The target is the regulatory protein RecX from Pseudovibrio.

Target sequence: MTPERRRKYLKNAAAYYLSRHAASEEHLRRILGRKAIRRAQEHEQDPEDWHDDVGAIVNWFVEQGFVNDAEYARSKANMGLVRGKSARRLEQELKAKGVDSSTAREAMANSDHEDDIACIRFARRRRLGPFGRGDTEDETREVARFARAGFGFDTIRRVRALTREEAEDALLDGVMP

Starting minibinder: MSEEEEKEKIELALIKIIMEIKKLLSKIIEIMAKKGIGSPPELYVLEEYVNRIFRRAMYVVIFIVDNADDDDDDDDR

All structures here are computed rather than measured, so every effect on binding is a prediction.

The first design carries K22E, reversing the charge of a helix 1 lysine that forms a salt bridge with target Glu71. The resulting binder is predicted to be far looser than the starting one, which remains the working design. No reliable binding mode emerges, probably because a carboxylate facing Glu71 turns attraction into repulsion.

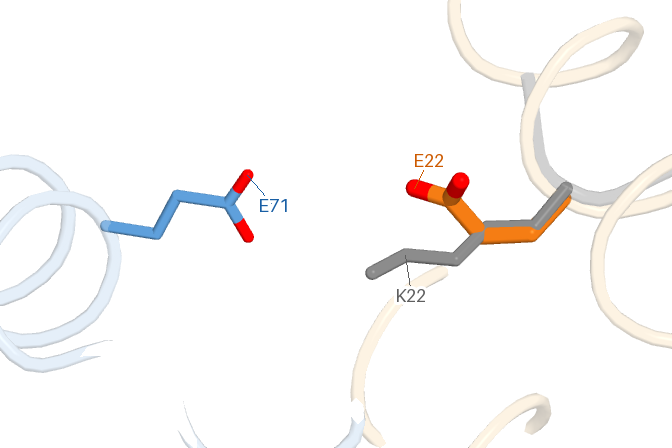
K22E beside target Glu71, with the old side chain in gray, the new one in orange and target residues in blue. Throughout, dashed lines are the polar contacts of just the one model drawn; the text counts only contacts that most of the models share.

In I15Y+R55Y, tyrosines replace binder Ile15, which rests on target Trp60 and Phe66, and binder Arg55, which contacts target Leu18 and Ala22 and hydrogen-bonds to the Leu18 backbone. The pair is predicted to be neutral for binding and is not kept. The binder shifts: its Tyr15 only grazes target Phe66, while its Tyr55 lies against Leu18 and Phe66 and bonds to the latter's backbone. New polar contacts with target Asp112 and Arg83 may offset those that helix 1 loses.

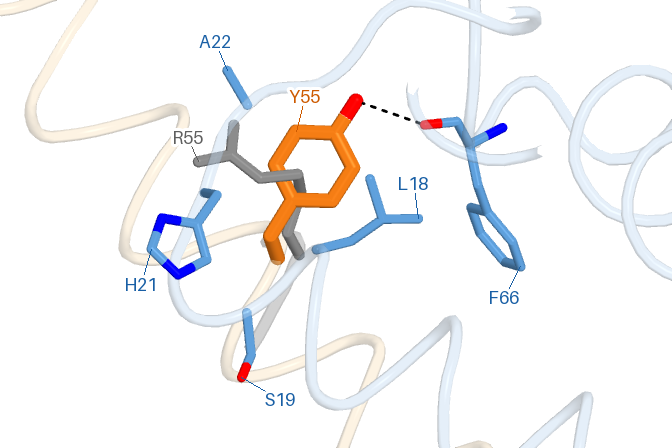
R55Y with target Leu18, Ser19, His21, Ala22 and Phe66.

P40L replaces a helix 2 proline that has no persistent contact with the target. This variant gains predicted affinity and becomes the working design. Binder Leu40 also lacks a stable partner, and binder Leu12 leaves target Gln64, so the contacts do not explain the gain. Removing a proline may alter the backbone at the start of the helix.

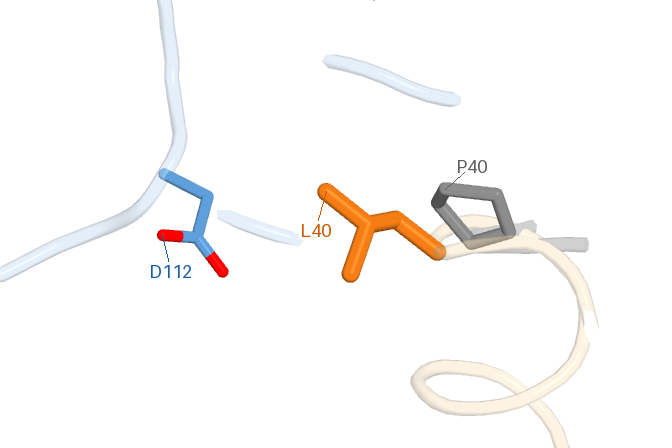
P40L near target Asp112.

R55E puts an acid in place of the arginine that lies against target Leu18 and Ala22. Computed affinity falls far below that of the working design, and the arginine stays. The binder adopts a different pose, with its Glu55 hydrogen-bonded to target Tyr16 and paired with target Arg20. Unlike arginine or tyrosine, glutamate cannot donate a hydrogen bond to a backbone carbonyl and offers little packing surface, which may explain the move.

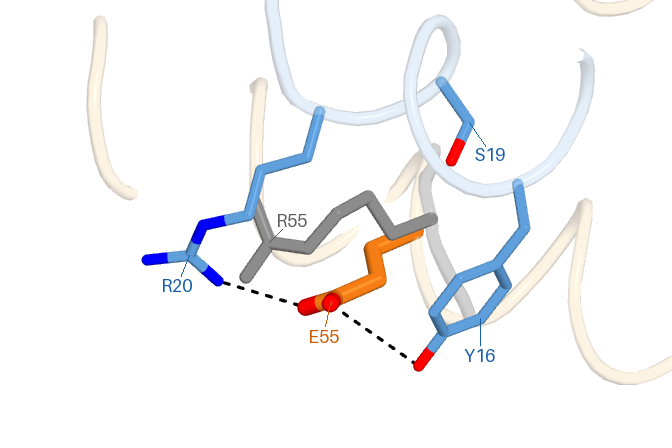
Overlay of R55E with target Tyr16, Ser19 and Arg20.

I15L+D70E alters binder Ile15, on target Trp60 and Phe66, and binder Asp70, a loop residue paired with target Lys8. The result is a tighter predicted binder than the working design, and both substitutions are carried forward. Binder Leu15 keeps both aromatic partners, whereas Glu70 makes no lasting contact in this model. Leucine may fit the rings better, although neither substitution is tested alone.

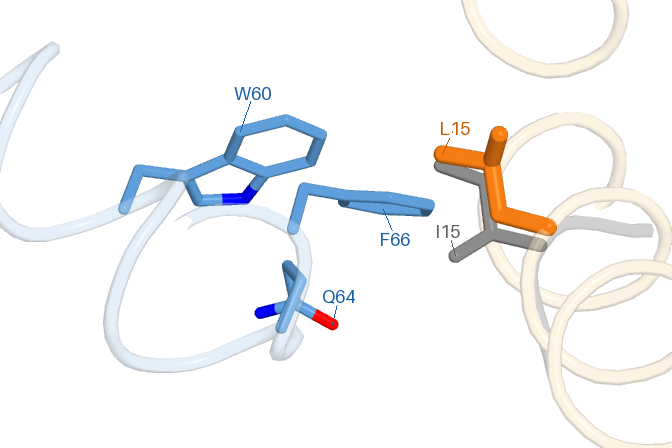
I15L with target Trp60, Gln64 and Phe66.

E8K+P41A changes binder Glu8, which has no regular partner, and binder Pro41, which touches target Val82. The combination is modelled as neutral for binding and is set aside. The new lysine remains unengaged and the alanine still reaches Val82, suggesting that this contact does not require a proline ring.

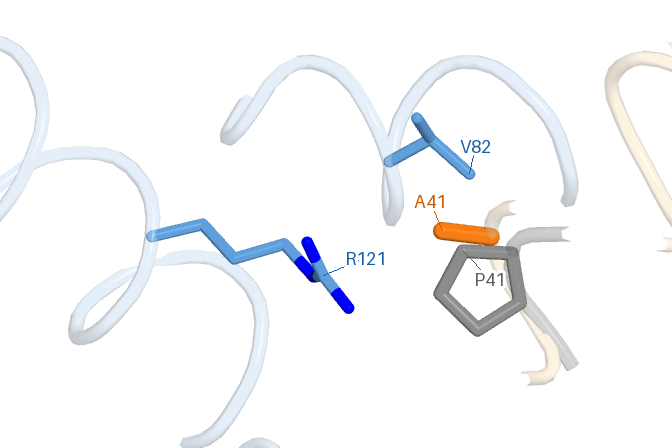
P41A with target Val82 and Arg121.

L15W+Y44Q involves both helices: binder Leu15 sits on target Trp60 and Phe66, while binder Tyr44 covers target Asn78, Val82 and Asp112 and hydrogen-bonds to the aspartate. The variant suffers a large loss of predicted affinity and is dropped. It cannot be placed on the target with confidence. Tryptophan may crowd the aromatic patch, and glutamine may offer Val82 too little nonpolar surface, but the effects cannot be separated.

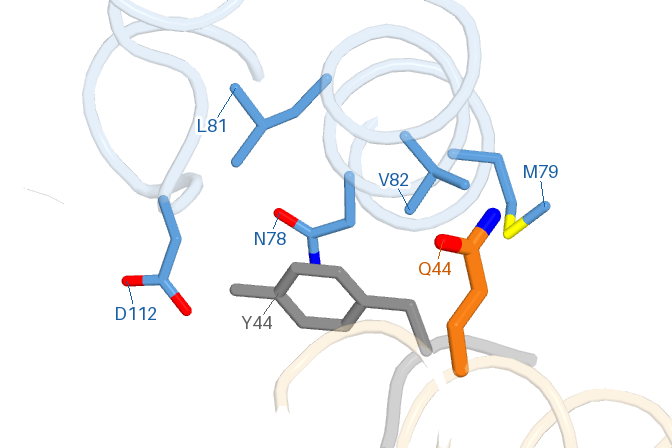
Overlay of Y44Q with target Asn78, Met79, Leu81, Val82 and Asp112.

A33K adds a charge at a helix 1 position without consistent target contact. Predicted affinity stands level with that of the working design, which keeps its alanine. Binder Lys33 does form a salt bridge with target Asp112, but the attraction may only just repay the cost of desolvating and ordering the side chain.

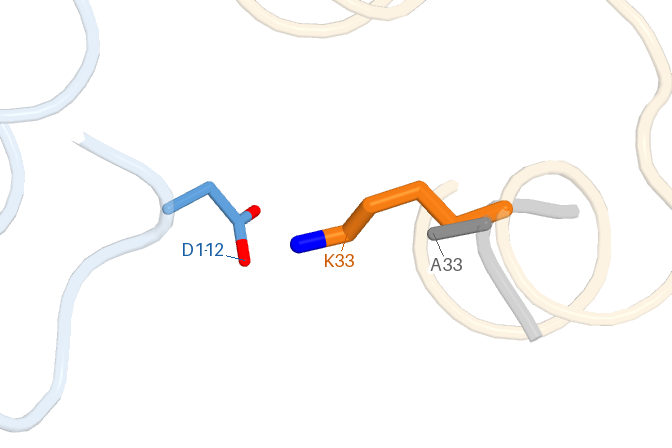
A33K beside target Asp112.

M19Q+Y44L+F54A replaces binder Met19, which contacts target Gly65 and Phe66; binder Tyr44, which contacts target Asn78, Val82 and Asp112; and binder Phe54, which also meets target Phe66. Together they are favorable for predicted binding and enter the working design.

Binder Gln19 stays against Phe66 and adds hydrogen bonds to the target backbone at Gln64 and Gly65. The new leucine retains Asn78 and Val82 but gives up Asp112, and the alanine scarcely reaches Phe66. Binder Pro41 moves from target Val82 to Arg121, and binder Glu48 settles against target Met79. The backbone bonds are a plausible source of the gain, though credit belongs to the set.

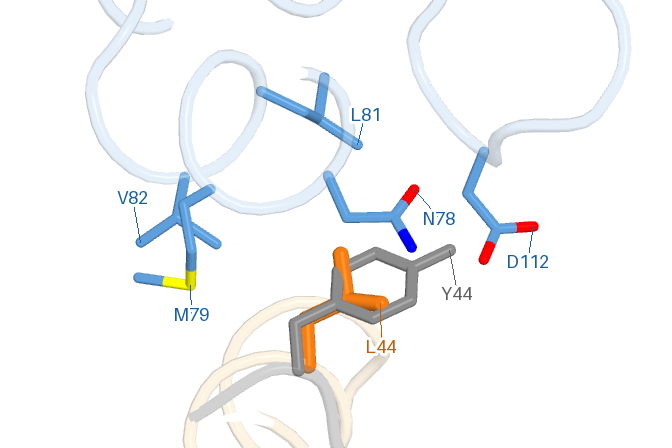
Y44L with target Asn78, Met79, Leu81, Val82 and Asp112.

E4K reverses the charge of binder Glu4, which lies close to the target's own Glu4. The variant keeps about the same predicted affinity and is not adopted. A salt bridge replaces the like-charge pairing, but charges near the chain ends are probably too mobile and solvated to matter much.

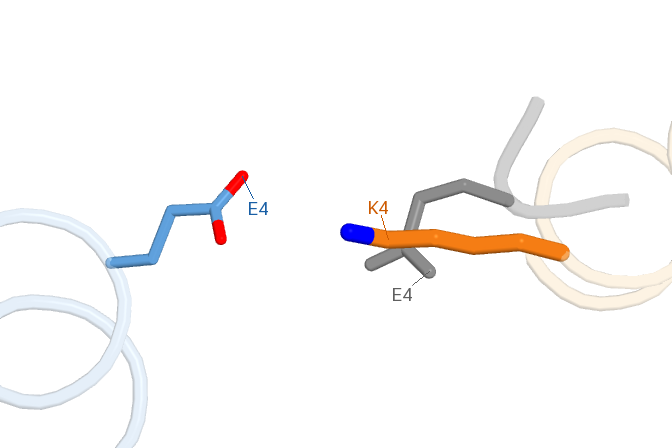
Binder substitution E4K opposite target Glu4.

N67K changes a helix 2 asparagine that has no stable target partner. Computed affinity matches that of the working design, which is unchanged. Binder Lys67 likewise finds no partner, the likely reason for its lack of effect. Nearby, target Lys8 gains a salt bridge with binder Asp69 and loses its packing against binder Asp66.

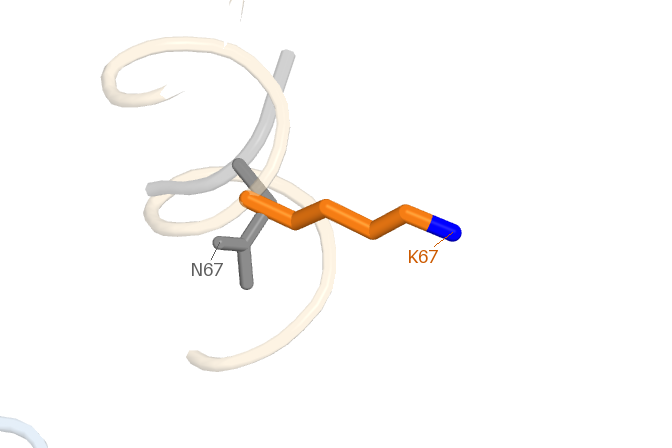
N67K, with no target residue near enough to be drawn.

D66N removes the charge from binder Asp66, which rests against target Lys8, shares a backbone hydrogen bond with it and also bonds to target Asn12. The resulting binder is predicted to be as tight as the working design and is not retained. The asparagine preserves the Lys8 contacts but not the Asn12 bond, suggesting that neither that bond nor the charge is essential.

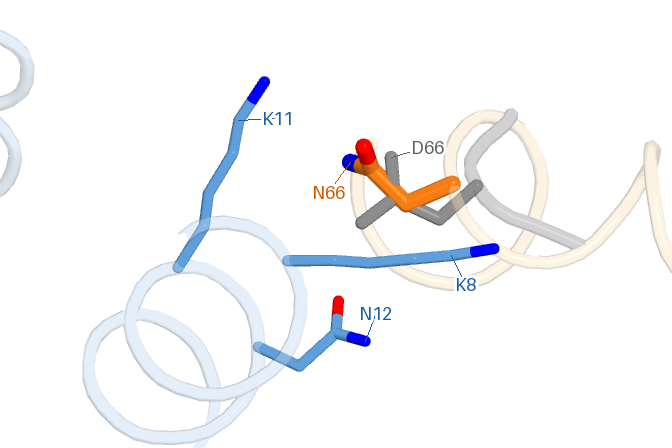
D66N with target Lys8, Lys11 and Asn12.

K22F+L44D+R55E replaces binder Lys22, paired with target Glu71; binder Leu44, on target Asn78 and Val82; and binder Arg55, on target Leu18 and Ala22. The set is strongly unfavorable for predicted binding and is discarded. No dependable pose is found. R55E is already damaging alone in an earlier background, and losing the Glu71 salt bridge or bringing an acid to Val82 may add to the harm.

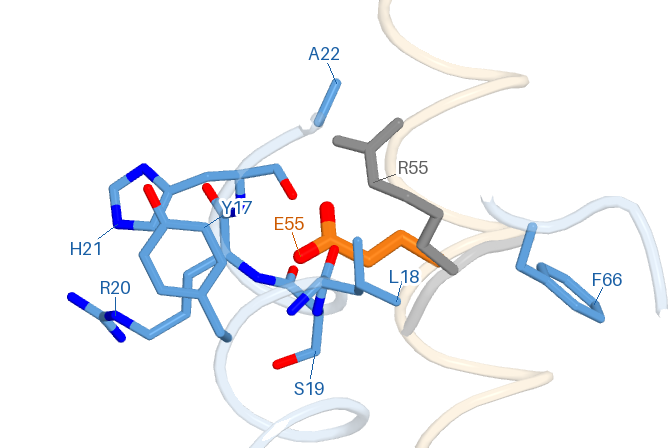
Overlay of R55E with the target stretch from Tyr17 to Ala22 and target Phe66.

E11L exchanges the glutamate that pairs with target Lys11 for a nonpolar residue. The variant loses much of its predicted affinity, so the glutamate remains. Binder Leu11 makes no sustained contact, binder Leu12 and Leu15 leave target Trp60, and binder Ile18 leaves target Phe66. Target Lys11 pairs with binder Asp66 instead, and binder Arg55 picks up target His21. The original salt bridge appears to hold helix 1 against the aromatic patch.

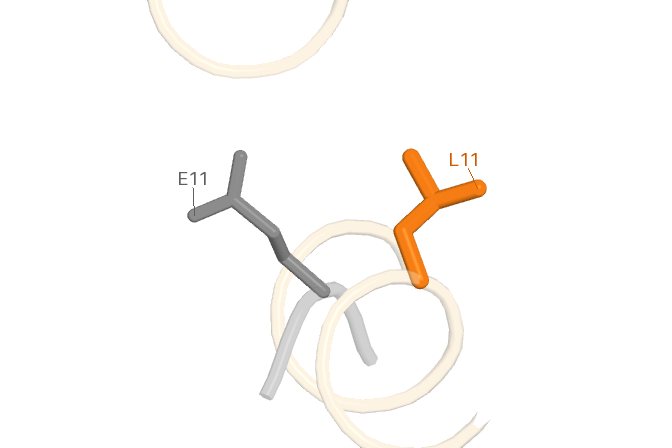
Overlay of E11L, with no target residue near enough to be drawn.

M58V+I62S shortens two helix 2 side chains. Binder Met58 contacts target Ala15, Leu18, Phe61 and Phe66, and binder Ile62 contacts target Lys11, Ala15, Trp60 and Phe61. Expected affinity stands far below that of the working design, and the pair is rejected. The valine reaches only Phe66, and the serine merely brushes target Lys11 and Asn12. Binder Ile18 also loses Phe66, while binder Asp66 trades Asn12 for Lys11. The smaller residues probably leave the hydrophobic center of the interface underfilled.

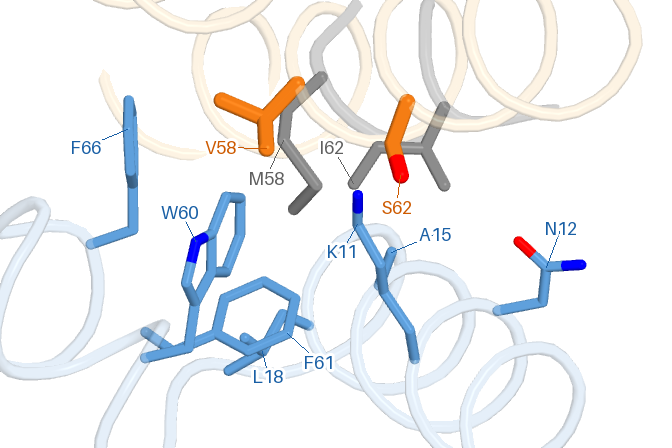
M58V+I62S with target Lys11, Asn12, Ala15, Leu18, Trp60, Phe61 and Phe66.

V45I+D66N enlarges binder Val45, in light contact with target Met79 and Val82, and neutralizes binder Asp66, bonded to target Lys8 and Asn12. This binder is modelled as about as tight as the working design and does not replace it. The isoleucine sits more fully on Val82, while the asparagine only skims target Lys8, Lys11 and Asn12. The two effects may be small or may cancel.

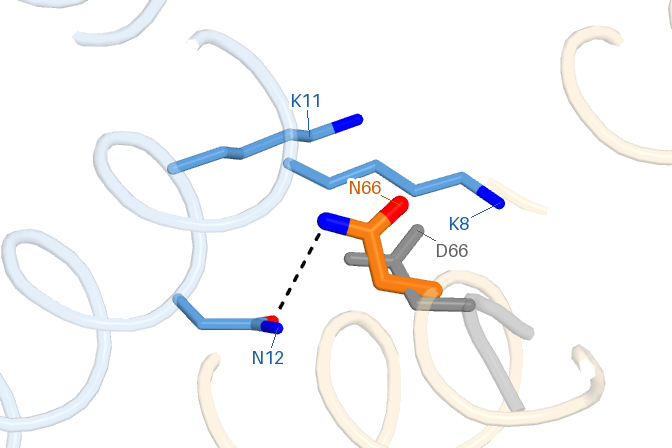
D66N from V45I+D66N, with target Lys8, Lys11 and Asn12.

E48D+D66N combines that same neutralization with a shortening of binder Glu48, which hydrogen-bonds to target Ser75 and leans on target Met79. The pair is neutral for computed binding and is not carried forward. Binder Asp48 keeps Met79 but loses Ser75, binder Asn66 holds both target Lys8 and Asn12, and binder Val45 closes on target Val82. The Ser75 bond thus seems dispensable.

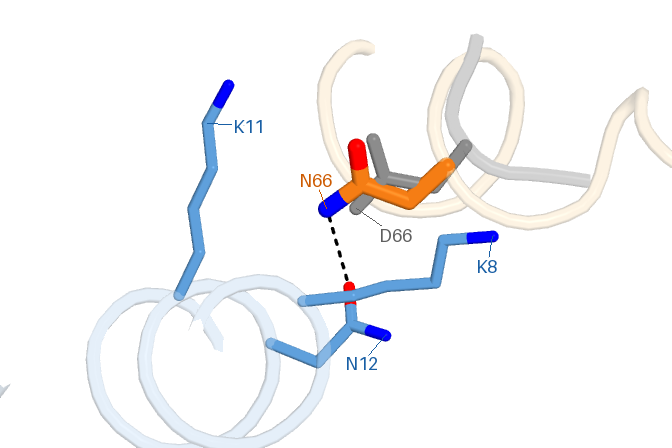
D66N from E48D+D66N, with target Lys8, Lys11 and Asn12.

R55Y+M58W+Y59M changes a cluster on helix 2: binder Arg55, on target Leu18 and Ala22; binder Met58, on target Ala15, Leu18, Phe61 and Phe66; and binder Tyr59, on target Ala15, Tyr16 and Ser19. The variant loses predicted affinity heavily and is not kept. Its placement on the target is unresolved. Since tyrosine at position 55 is tolerated alongside I15Y, an oversized tryptophan or the loss of the Tyr59 ring is the likelier cause, though neither is isolated.

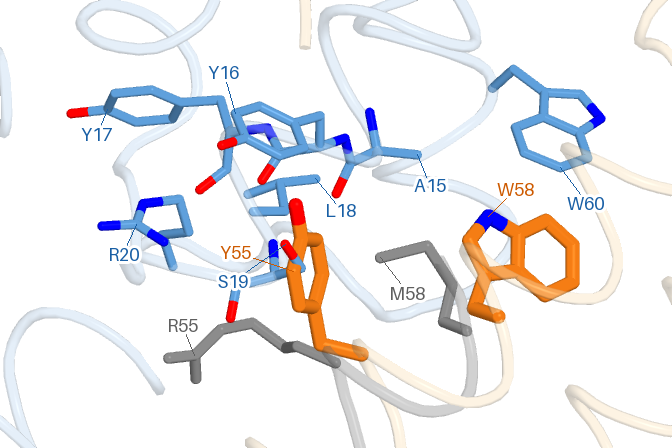
Overlay of R55Y+M58W with the target stretch from Ala15 to Arg20 and target Trp60.

The best design overall carries I15L+M19Q+P40L+Y44L+F54A+D70E and is predicted to bind far better than the starting binder. In its confidently modelled interface, binder Leu40 now touches target Asp112, and binder Glu70 pairs with target Lys8.

Final sequence: MSEEEEKEKIELALLKIIQEIKKLLSKIIEIMAKKGIGSLPELLVLEEYVNRIARRAMYVVIFIVDNADEDDDDDDR

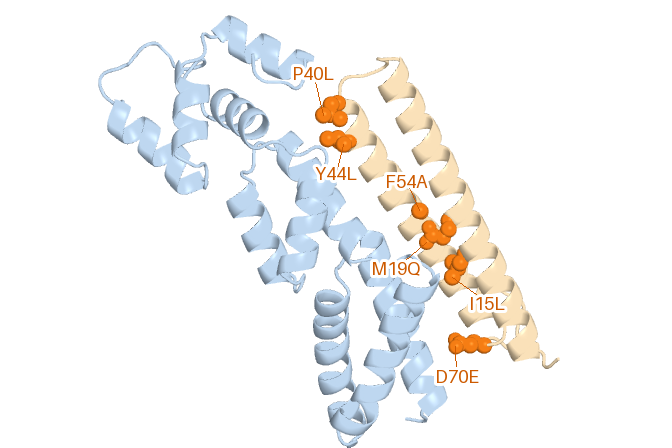
The final complex, with the target in pale blue, the binder in pale orange and side chains that differ from the start as orange spheres.

The predictions favor a binder that covers the RecX hydrophobic patch of Ala15, Leu18, Trp60, Phe61 and Phe66 with medium-sized nonpolar side chains, here binder Leu15, Met58 and Ile62, flanked by Tyr59. Around this center they favor an acid at binder position 11 for target Lys11, a base at 22 for target Glu71, and a large hydrogen-bond donor such as arginine at 55. Leucine is preferred to proline at 40, and Gln19, which bonds to the target backbone, is favored in company with Leu44 and Ala54.

Binder positions 4, 8, 33, 41, 45, 48, 66 and 67 accept the substitutions tried, and extra peripheral salt bridges bring no predicted benefit. The clearest changes to avoid are acids at 22 or 55 and loss of the acid at 11. Combined substitutions also argue against shrinking 58 and 62 together, placing tryptophan at 15 or 58, and putting glutamine or aspartate at 44.